# Nanobody substitutions against a bacterial GNAT acetyltransferase

The starting design is a 119-residue nanobody (VHH) that sits against a helix and neighbouring strands of a bacterial acetyltransferase of the GNAT family. All structures and binding effects here are model predictions, and experiments could show something different.

Target sequence: MTQTETEILPFDRTTHLDDLLKLTVRAWEPVFPKMERAIPGYVYDSFYPKGWKTRQLDDVRTMCKDPDVHLFITRTDGKMSGYLGVKSHEEDNMGEIYIIAVDPDFQRHGIGRTLMDFAFDWMRDEGLAMVMVETGGDPGHAPARAVYEDAGFERYPVARYFRKL

Starting nanobody: QVQLQESGGGLVQSGGSLRLSCAASRNNSGVRPDGWYRQAPGNQRELVASIMSSGRTLYVDSVKGRFTISRDIAENTVYLQMNSLNPEDTAVYYCKGKIVSRGTRETYWGKGTQVTVSS

Computed backbone of the complex, before any changes:
């Protein structure tokens, strides 16, 4: 009987960046087409004029250089299976799961829960009193919403409105 | 004031072992040692291993499987068992600790202990 081995490591830009970017595309591939169909076309076109992959990868590259985002990866059976970025909002005594991604090939391996439990430990060690995570209300983000609710997060209701000028 | 005392460094041949330890000068200082960092000449200080209050450990990839961090809560001491050392492990090893309280967070560093691995 072979058990899957998952390890958490700090992110190292010199050795992990390329795999992290590939995982980013894979993790968001199911999300963006559904989100595009759920929002006004002029909003999507304004946010993603060169496509979502370009924008998402640029944002992630910027994140990887941001000293306020603490990044970690998971490796499962020798392959990068997920990653996590956390931030502290000390003025609010609050931690933030800034980004969390799981490779689709490793779903049902508990990677998302492993990363969230690590984030909680990290934030407790920082003395933070609560944790926040944001996700979208669109159909593409429904799996993320379910994961967070199953982990005990309570919804903060928000609405975002746009108007063409 | 608060001091972190590292010990166990030295010169060792490739393939050898060393055990580093780090204790806060007094348990009532509130400083909790929680990790080891290292710095080789010309490089920035980098994380080697850490241990969280939960007991969860974190290792950089280059030492995973060879190094083990552990802690003795009663003695407020962290250890780094370093096995299968190679010359690329040569560095000054620093213990890190912190105090976390309401609205205050401070990080403390030891003075470092030299580890030299000869080929």

Numbering is sequential along each chain, with no antibody scheme applied. The nanobody's CDR2 lies against the target helix bearing Phe118, Asp121, Trp122 and Asp125, and reaches the strand residues Ile8 to Pro10 and Phe72. In CDR3, Lys98 and Arg105 pair with target Glu126, while framework residues Asp61 and Lys64 pair with target Arg75 and Glu7.

Substitutions are all in the nanobody. Each variant is compared with the parent sequence, the best design up to that point.

## 1. S54H and R56W

In CDR2, Ser54 hydrogen-bonds to target Asp121, and Arg56 forms a salt bridge with it while resting on Phe118. The variant comes out behind in the prediction. His54 contacts target Asp121 and Arg124, and Trp56 contacts Ile8, Phe118 and Asp121. Two bulky rings may suit the aspartate less than the polar partners they replace, though their effects cannot be separated.

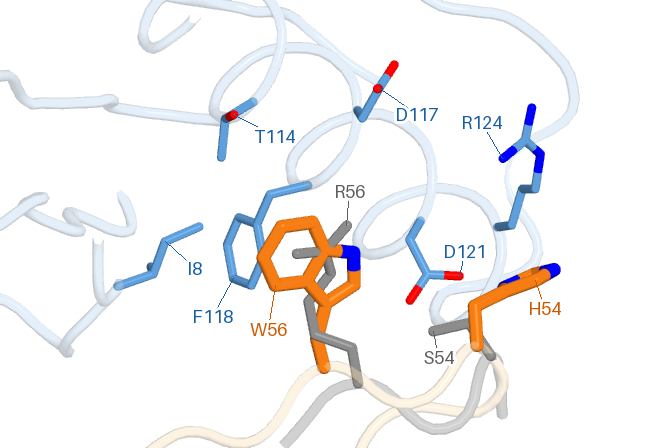
R56W and S54H near target Ile8, Phe118, Asp121 and Arg124, with old side chains gray, new ones orange and target residues blue. Here and below, any dashes link polar atoms that lie close in one sampled model; the text goes by what most predictions agree on, which may be fewer bonds.

## 2. S53L and L58N

Ser53 hydrogen-bonds to target Asp125 through both backbone and side chain. Leu58, also in CDR2, nestles against target Ile8, Leu9, Pro10 and Phe72. Together the substitutions are predicted to be severely damaging, and the model cannot place the nanobody reliably. A polar amide on that hydrophobic patch is a plausible cause, but is not isolated here.

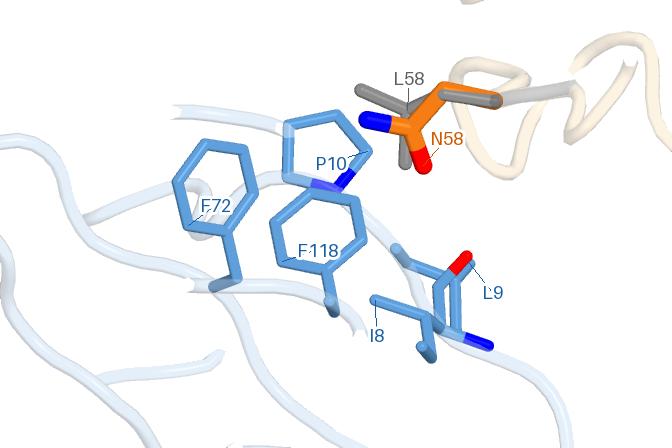
L58N laid onto the earlier pose, beside target Ile8, Leu9, Pro10, Phe72 and Phe118.

## 3. R32S

Arg32 in CDR1 only grazes target Asp125. Serine is predicted to be tolerated, with little change either way. It makes no consistent target contact, suggesting that the arginine contributes little in this parent.

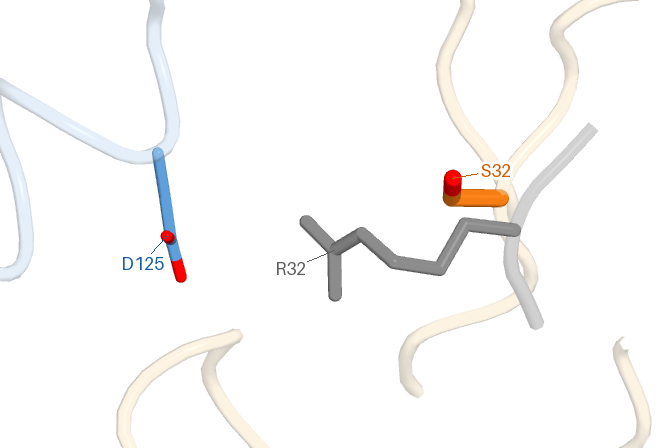
R32S near target Asp125.

## 4. L58W

This substitution enlarges Leu58, which sits on target Ile8, Leu9, Pro10 and Phe72. The variant is far less likely to bind, by the model, and has no dependable docking position. Tryptophan is hydrophobic too, so the patch probably imposes limits of size and shape.

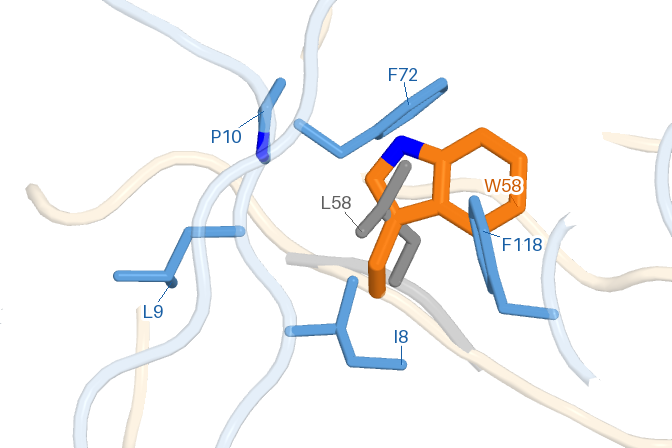
L58W among target Ile8, Leu9, Pro10, Phe72 and Phe118.

## 5. L58S and Y59R

Leu58 covers the hydrophobic strand patch, and its neighbour Tyr59 just brushes target Leu9 and Pro10. The pair is expected to hurt badly, leaving the nanobody's placement unresolved. Serine is probably too small and polar to replace leucine, although Arg59 may share the blame.

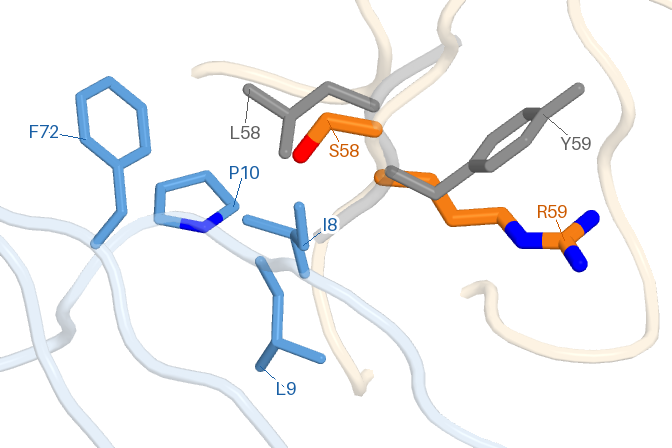
L58S and Y59R by target Ile8, Leu9, Pro10 and Phe72.

## 6. S53R

Ser53 holds target Asp125 through backbone and side-chain hydrogen bonds. With arginine, the design comes out ahead in the prediction and becomes the parent sequence.

Arg53 keeps the backbone bond and reaches the backbone of target Arg124. Nanobody Lys98 gains a salt bridge with Asp125, although nanobody Asp34 also comes close to that like charge. The benefit may come from how the longer side chain seats the nanobody on this acidic stretch, rather than from any single bond.

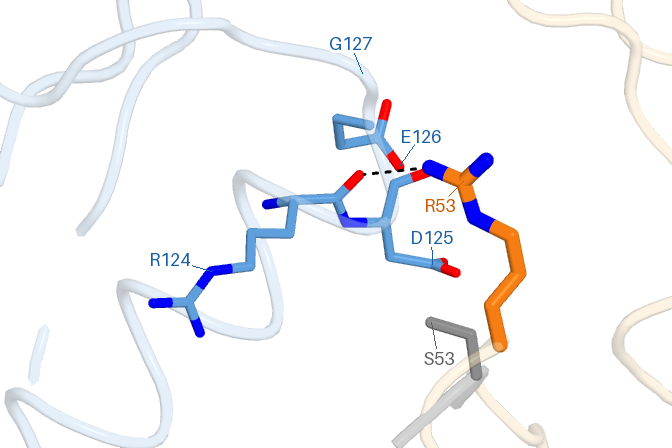
S53R beside target Arg124, Asp125, Glu126 and Gly127.

## 7. S54P and Y59R

In the new parent, Ser54 has only slight contact with target Asp121, as does Tyr59 with Leu9 and Pro10. This variant falls far behind in the prediction, with no trustworthy binding arrangement. Such light contacts do not explain the loss. Proline could distort CDR2, or Tyr59 could help support it.

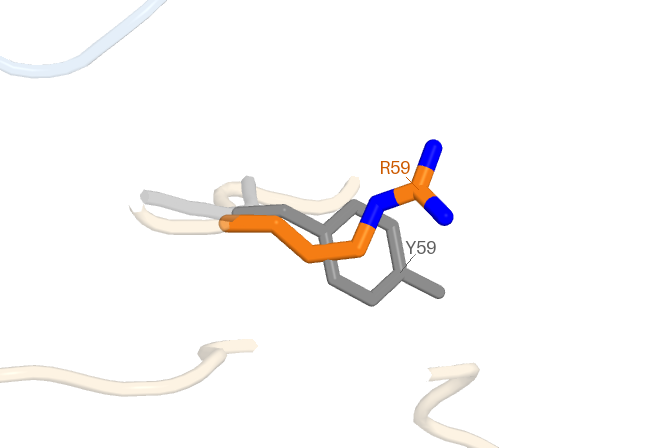
Y59R laid onto the earlier pose, with no target residue close enough to draw.

## 8. R53G and V100E

Arg53 bonds to target Asp125 and the Arg124 backbone, while Val100 in CDR3 leans on Glu126. The combination is expected to hurt. Gly53 keeps only the backbone bond to Asp125, and Glu100 has no lasting contact. A looser CDR2 or repulsion between Glu100 and the acidic helix could each be responsible.

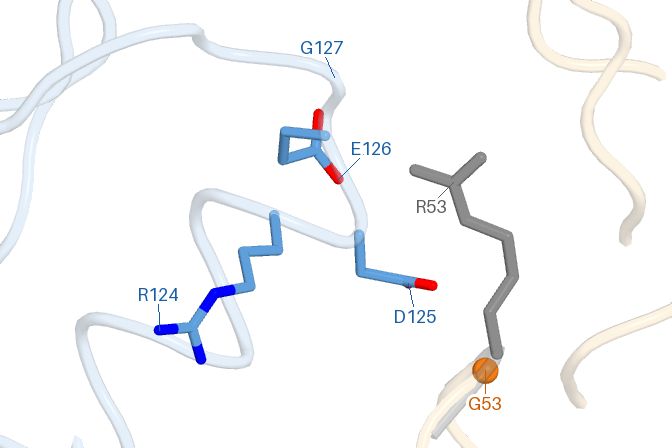
R53G near target Arg124 through Gly127.

## 9. R53G and L58G

Both side chains are removed: that of Arg53, which reaches the target's Arg124 backbone, and that of Leu58, now against Ile8, Pro10, Phe72 and Phe118. The predicted damage is large, and the model settles on no convincing complex. Variant 8 stayed docked with Gly53, which points toward the uncovered hydrophobic patch as the main cause.

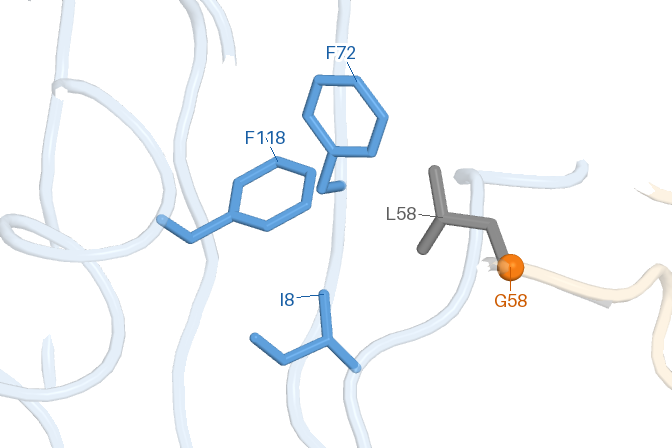
L58G laid onto the earlier pose, near target Ile8, Phe72 and Phe118.

## 10. R53N and K98N

Arg53 bonds to target Arg124 and Asp125, and Lys98 forms salt bridges with Asp125 and Glu126. By the model, the variant is less likely to bind. Asn53 lies against Asp125 and hydrogen-bonds to it, but Asn98 loses touch with the target. Nanobody Arg32 also loses a salt bridge that it makes with Asp125 in this parent, and Asp34 moves away from that residue. Weaker charge pairing is a likely explanation.

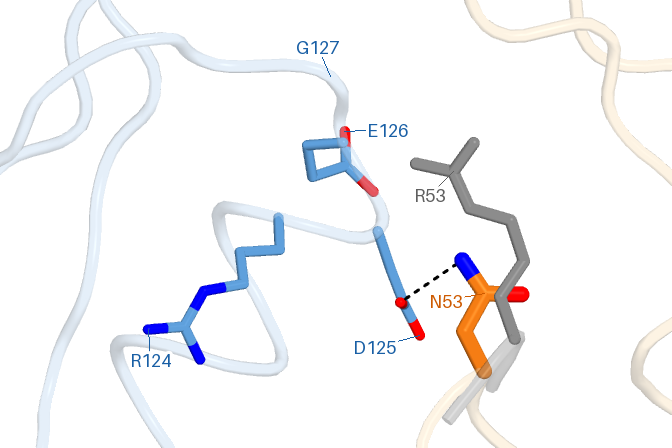
R53N alongside target Arg124 through Gly127.

## 11. R53L and R105I

Arg53 bonds to target Arg124 and Asp125, and Arg105 in CDR3 pairs with Glu126. The prediction comes out about level, so the parent sequence stays. Leu53 retains the backbone bond to Asp125, and Ile105 rests against Glu126. Neither arginine appears essential, though opposing effects could be cancelling. The result also points toward L58N as the problem in variant 2.

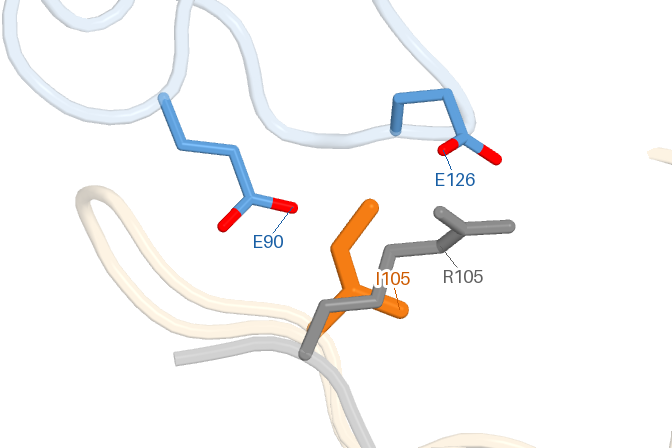
R105I near target Glu90 and Glu126.

## 12. K98N

Here Lys98, the salt-bridge partner of target Asp125 and Glu126, changes alone. The substitution is predicted to be damaging. The short, neutral asparagine makes no steady contact, suggesting that lysine's reach and charge matter. This could account for the loss in variant 10 without any harm from Asn53.

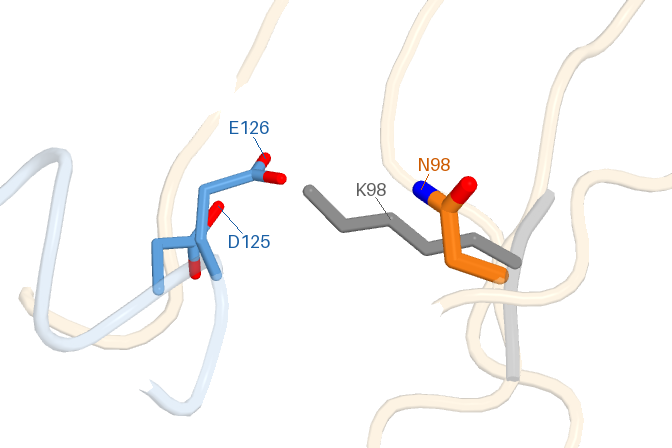
K98N opposite target Asp125 and Glu126.

## 13. L58D

Aspartate replaces the leucine that touches target Ile8, Pro10, Phe72 and Phe118. The design comes out far behind in the prediction, and its position on the target becomes uncertain. Aspartate is branched much like leucine, but burying its charge against nonpolar side chains is probably costly.

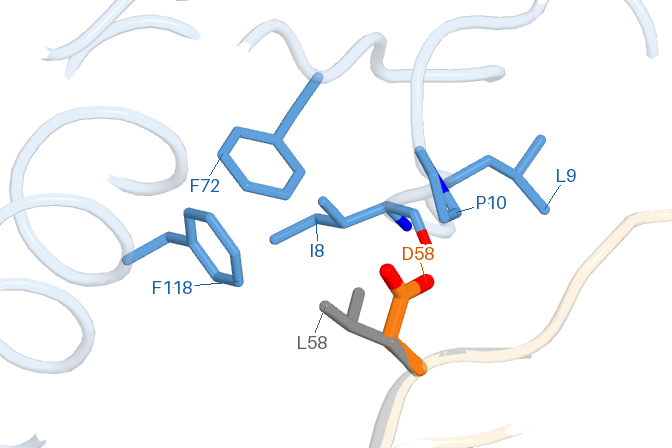
L58D laid onto the earlier pose, among target Ile8, Leu9, Pro10, Phe72 and Phe118.

## 14. S54T and R56I

Ser54 skims target Asp121, while Arg56 pairs with it and lies on Phe118. These substitutions are predicted to be tolerated, with no clear gain, and are not carried forward. Thr54 has no regular contact, Ile56 lies against Phe118 and Asp121, and nanobody Asp61 picks up contact with Leu9. The salt bridge thus looks dispensable, making bulk a likelier explanation for variant 1.

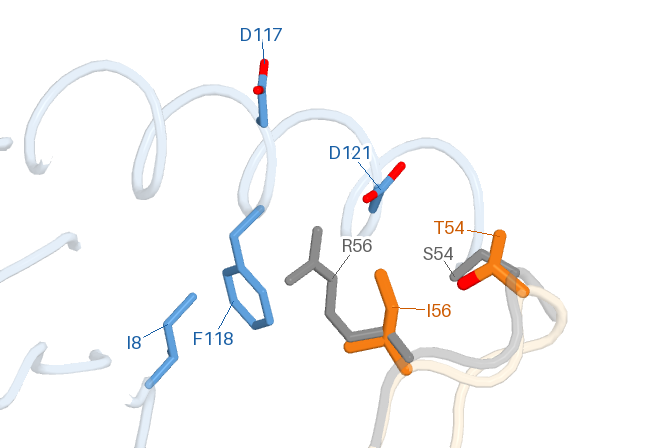
R56I and S54T near target Ile8, Asp117, Phe118 and Asp121.

## 15. M52F and R105K

Met52 in CDR2 lies across target Phe118, Asp121, Trp122 and Asp125, and Arg105 pairs with Glu126. The variant is more likely to bind, by the model, and becomes the parent sequence.

Phe52 touches the same residues as methionine, while Lys105 keeps the salt bridge and also rests against Glu126. A rigid aromatic ring may fit better beside Phe118 and Trp122, but the gain cannot be assigned to either substitution alone.

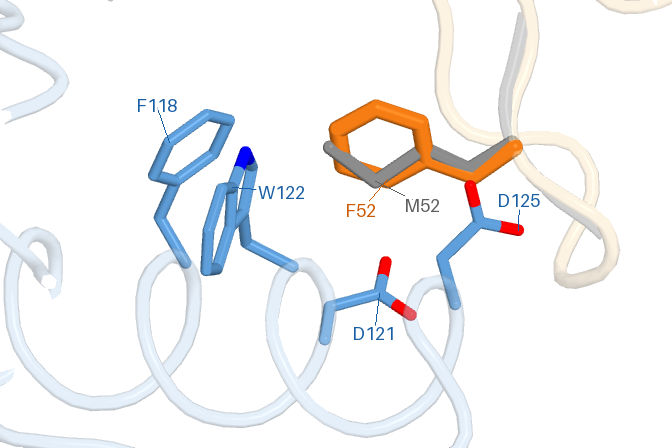
M52F against target Phe118, Asp121, Trp122 and Asp125.

## 16. F52M and R53S

These substitutions restore the starting residues. Phe52 covers the target helix from Phe118 to Asp125, and Arg53 now shows only its backbone bond to Asp125. The reversal is expected to hurt, and the parent sequence stands. Met52 touches the same residues and Ser53 regains its side-chain hydrogen bond, so the contacts do not explain the drop. Lys105 alone seems unable to preserve the earlier gains.

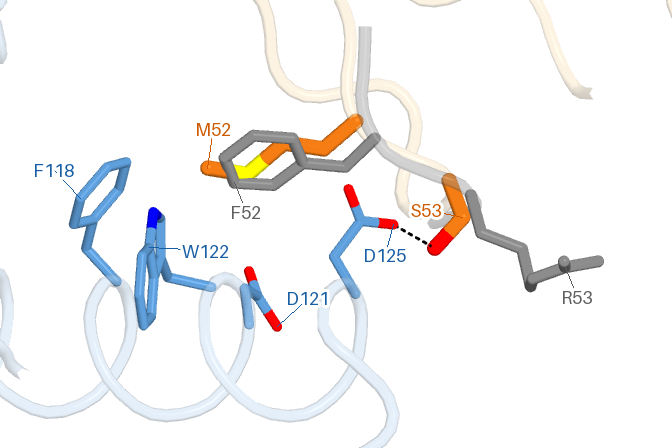
F52M and R53S by target Phe118, Asp121, Trp122 and Asp125.

## The resulting design

The best design is variant 15, carrying M52F, S53R and R105K. It comes out ahead of the start in the prediction, and its interface is modelled with moderate confidence.

Final nanobody: QVQLQESGGGLVQSGGSLRLSCAASRNNSGVRPDGWYRQAPGNQRELVASIFRSGRTLYVDSVKGRFTISRDIAENTVYLQMNSLNPEDTAVYYCKGKIVSRGTKETYWGKGTQVTVSS

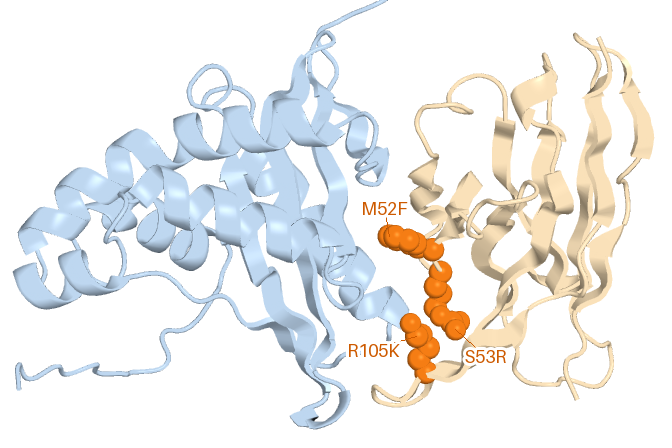
The whole final complex, with the target pale blue, the nanobody pale orange and side chains that differ from the start as orange spheres.

## What this target wants from a binder

The predictions favor leucine at nanobody position 58, on the hydrophobic patch of target Ile8, Leu9, Pro10, Phe72 and Phe118. Tryptophan or aspartate alone disrupts the modelled complex, as does every paired change that puts a small or polar residue there. Position 52 suits a hydrophobic side chain against target Phe118 and Trp122, with phenylalanine in the best design.

At target Asp125 and Glu126, the predictions favor the long, positive side chain of Lys98. Position 53 keeps a backbone hydrogen bond to Asp125 in every docked variant. Arginine is preferred to serine there, though leucine is tolerated alongside Ile105.

Positions 32, 56 and 105 appear more forgiving, and can lose their charge in the tolerated variants. Changes to avoid, although seen only in combination, are bulky rings at 54 and 56, proline at 54, arginine at 59, glycine at 53 and an acidic residue at 100 facing target Glu126.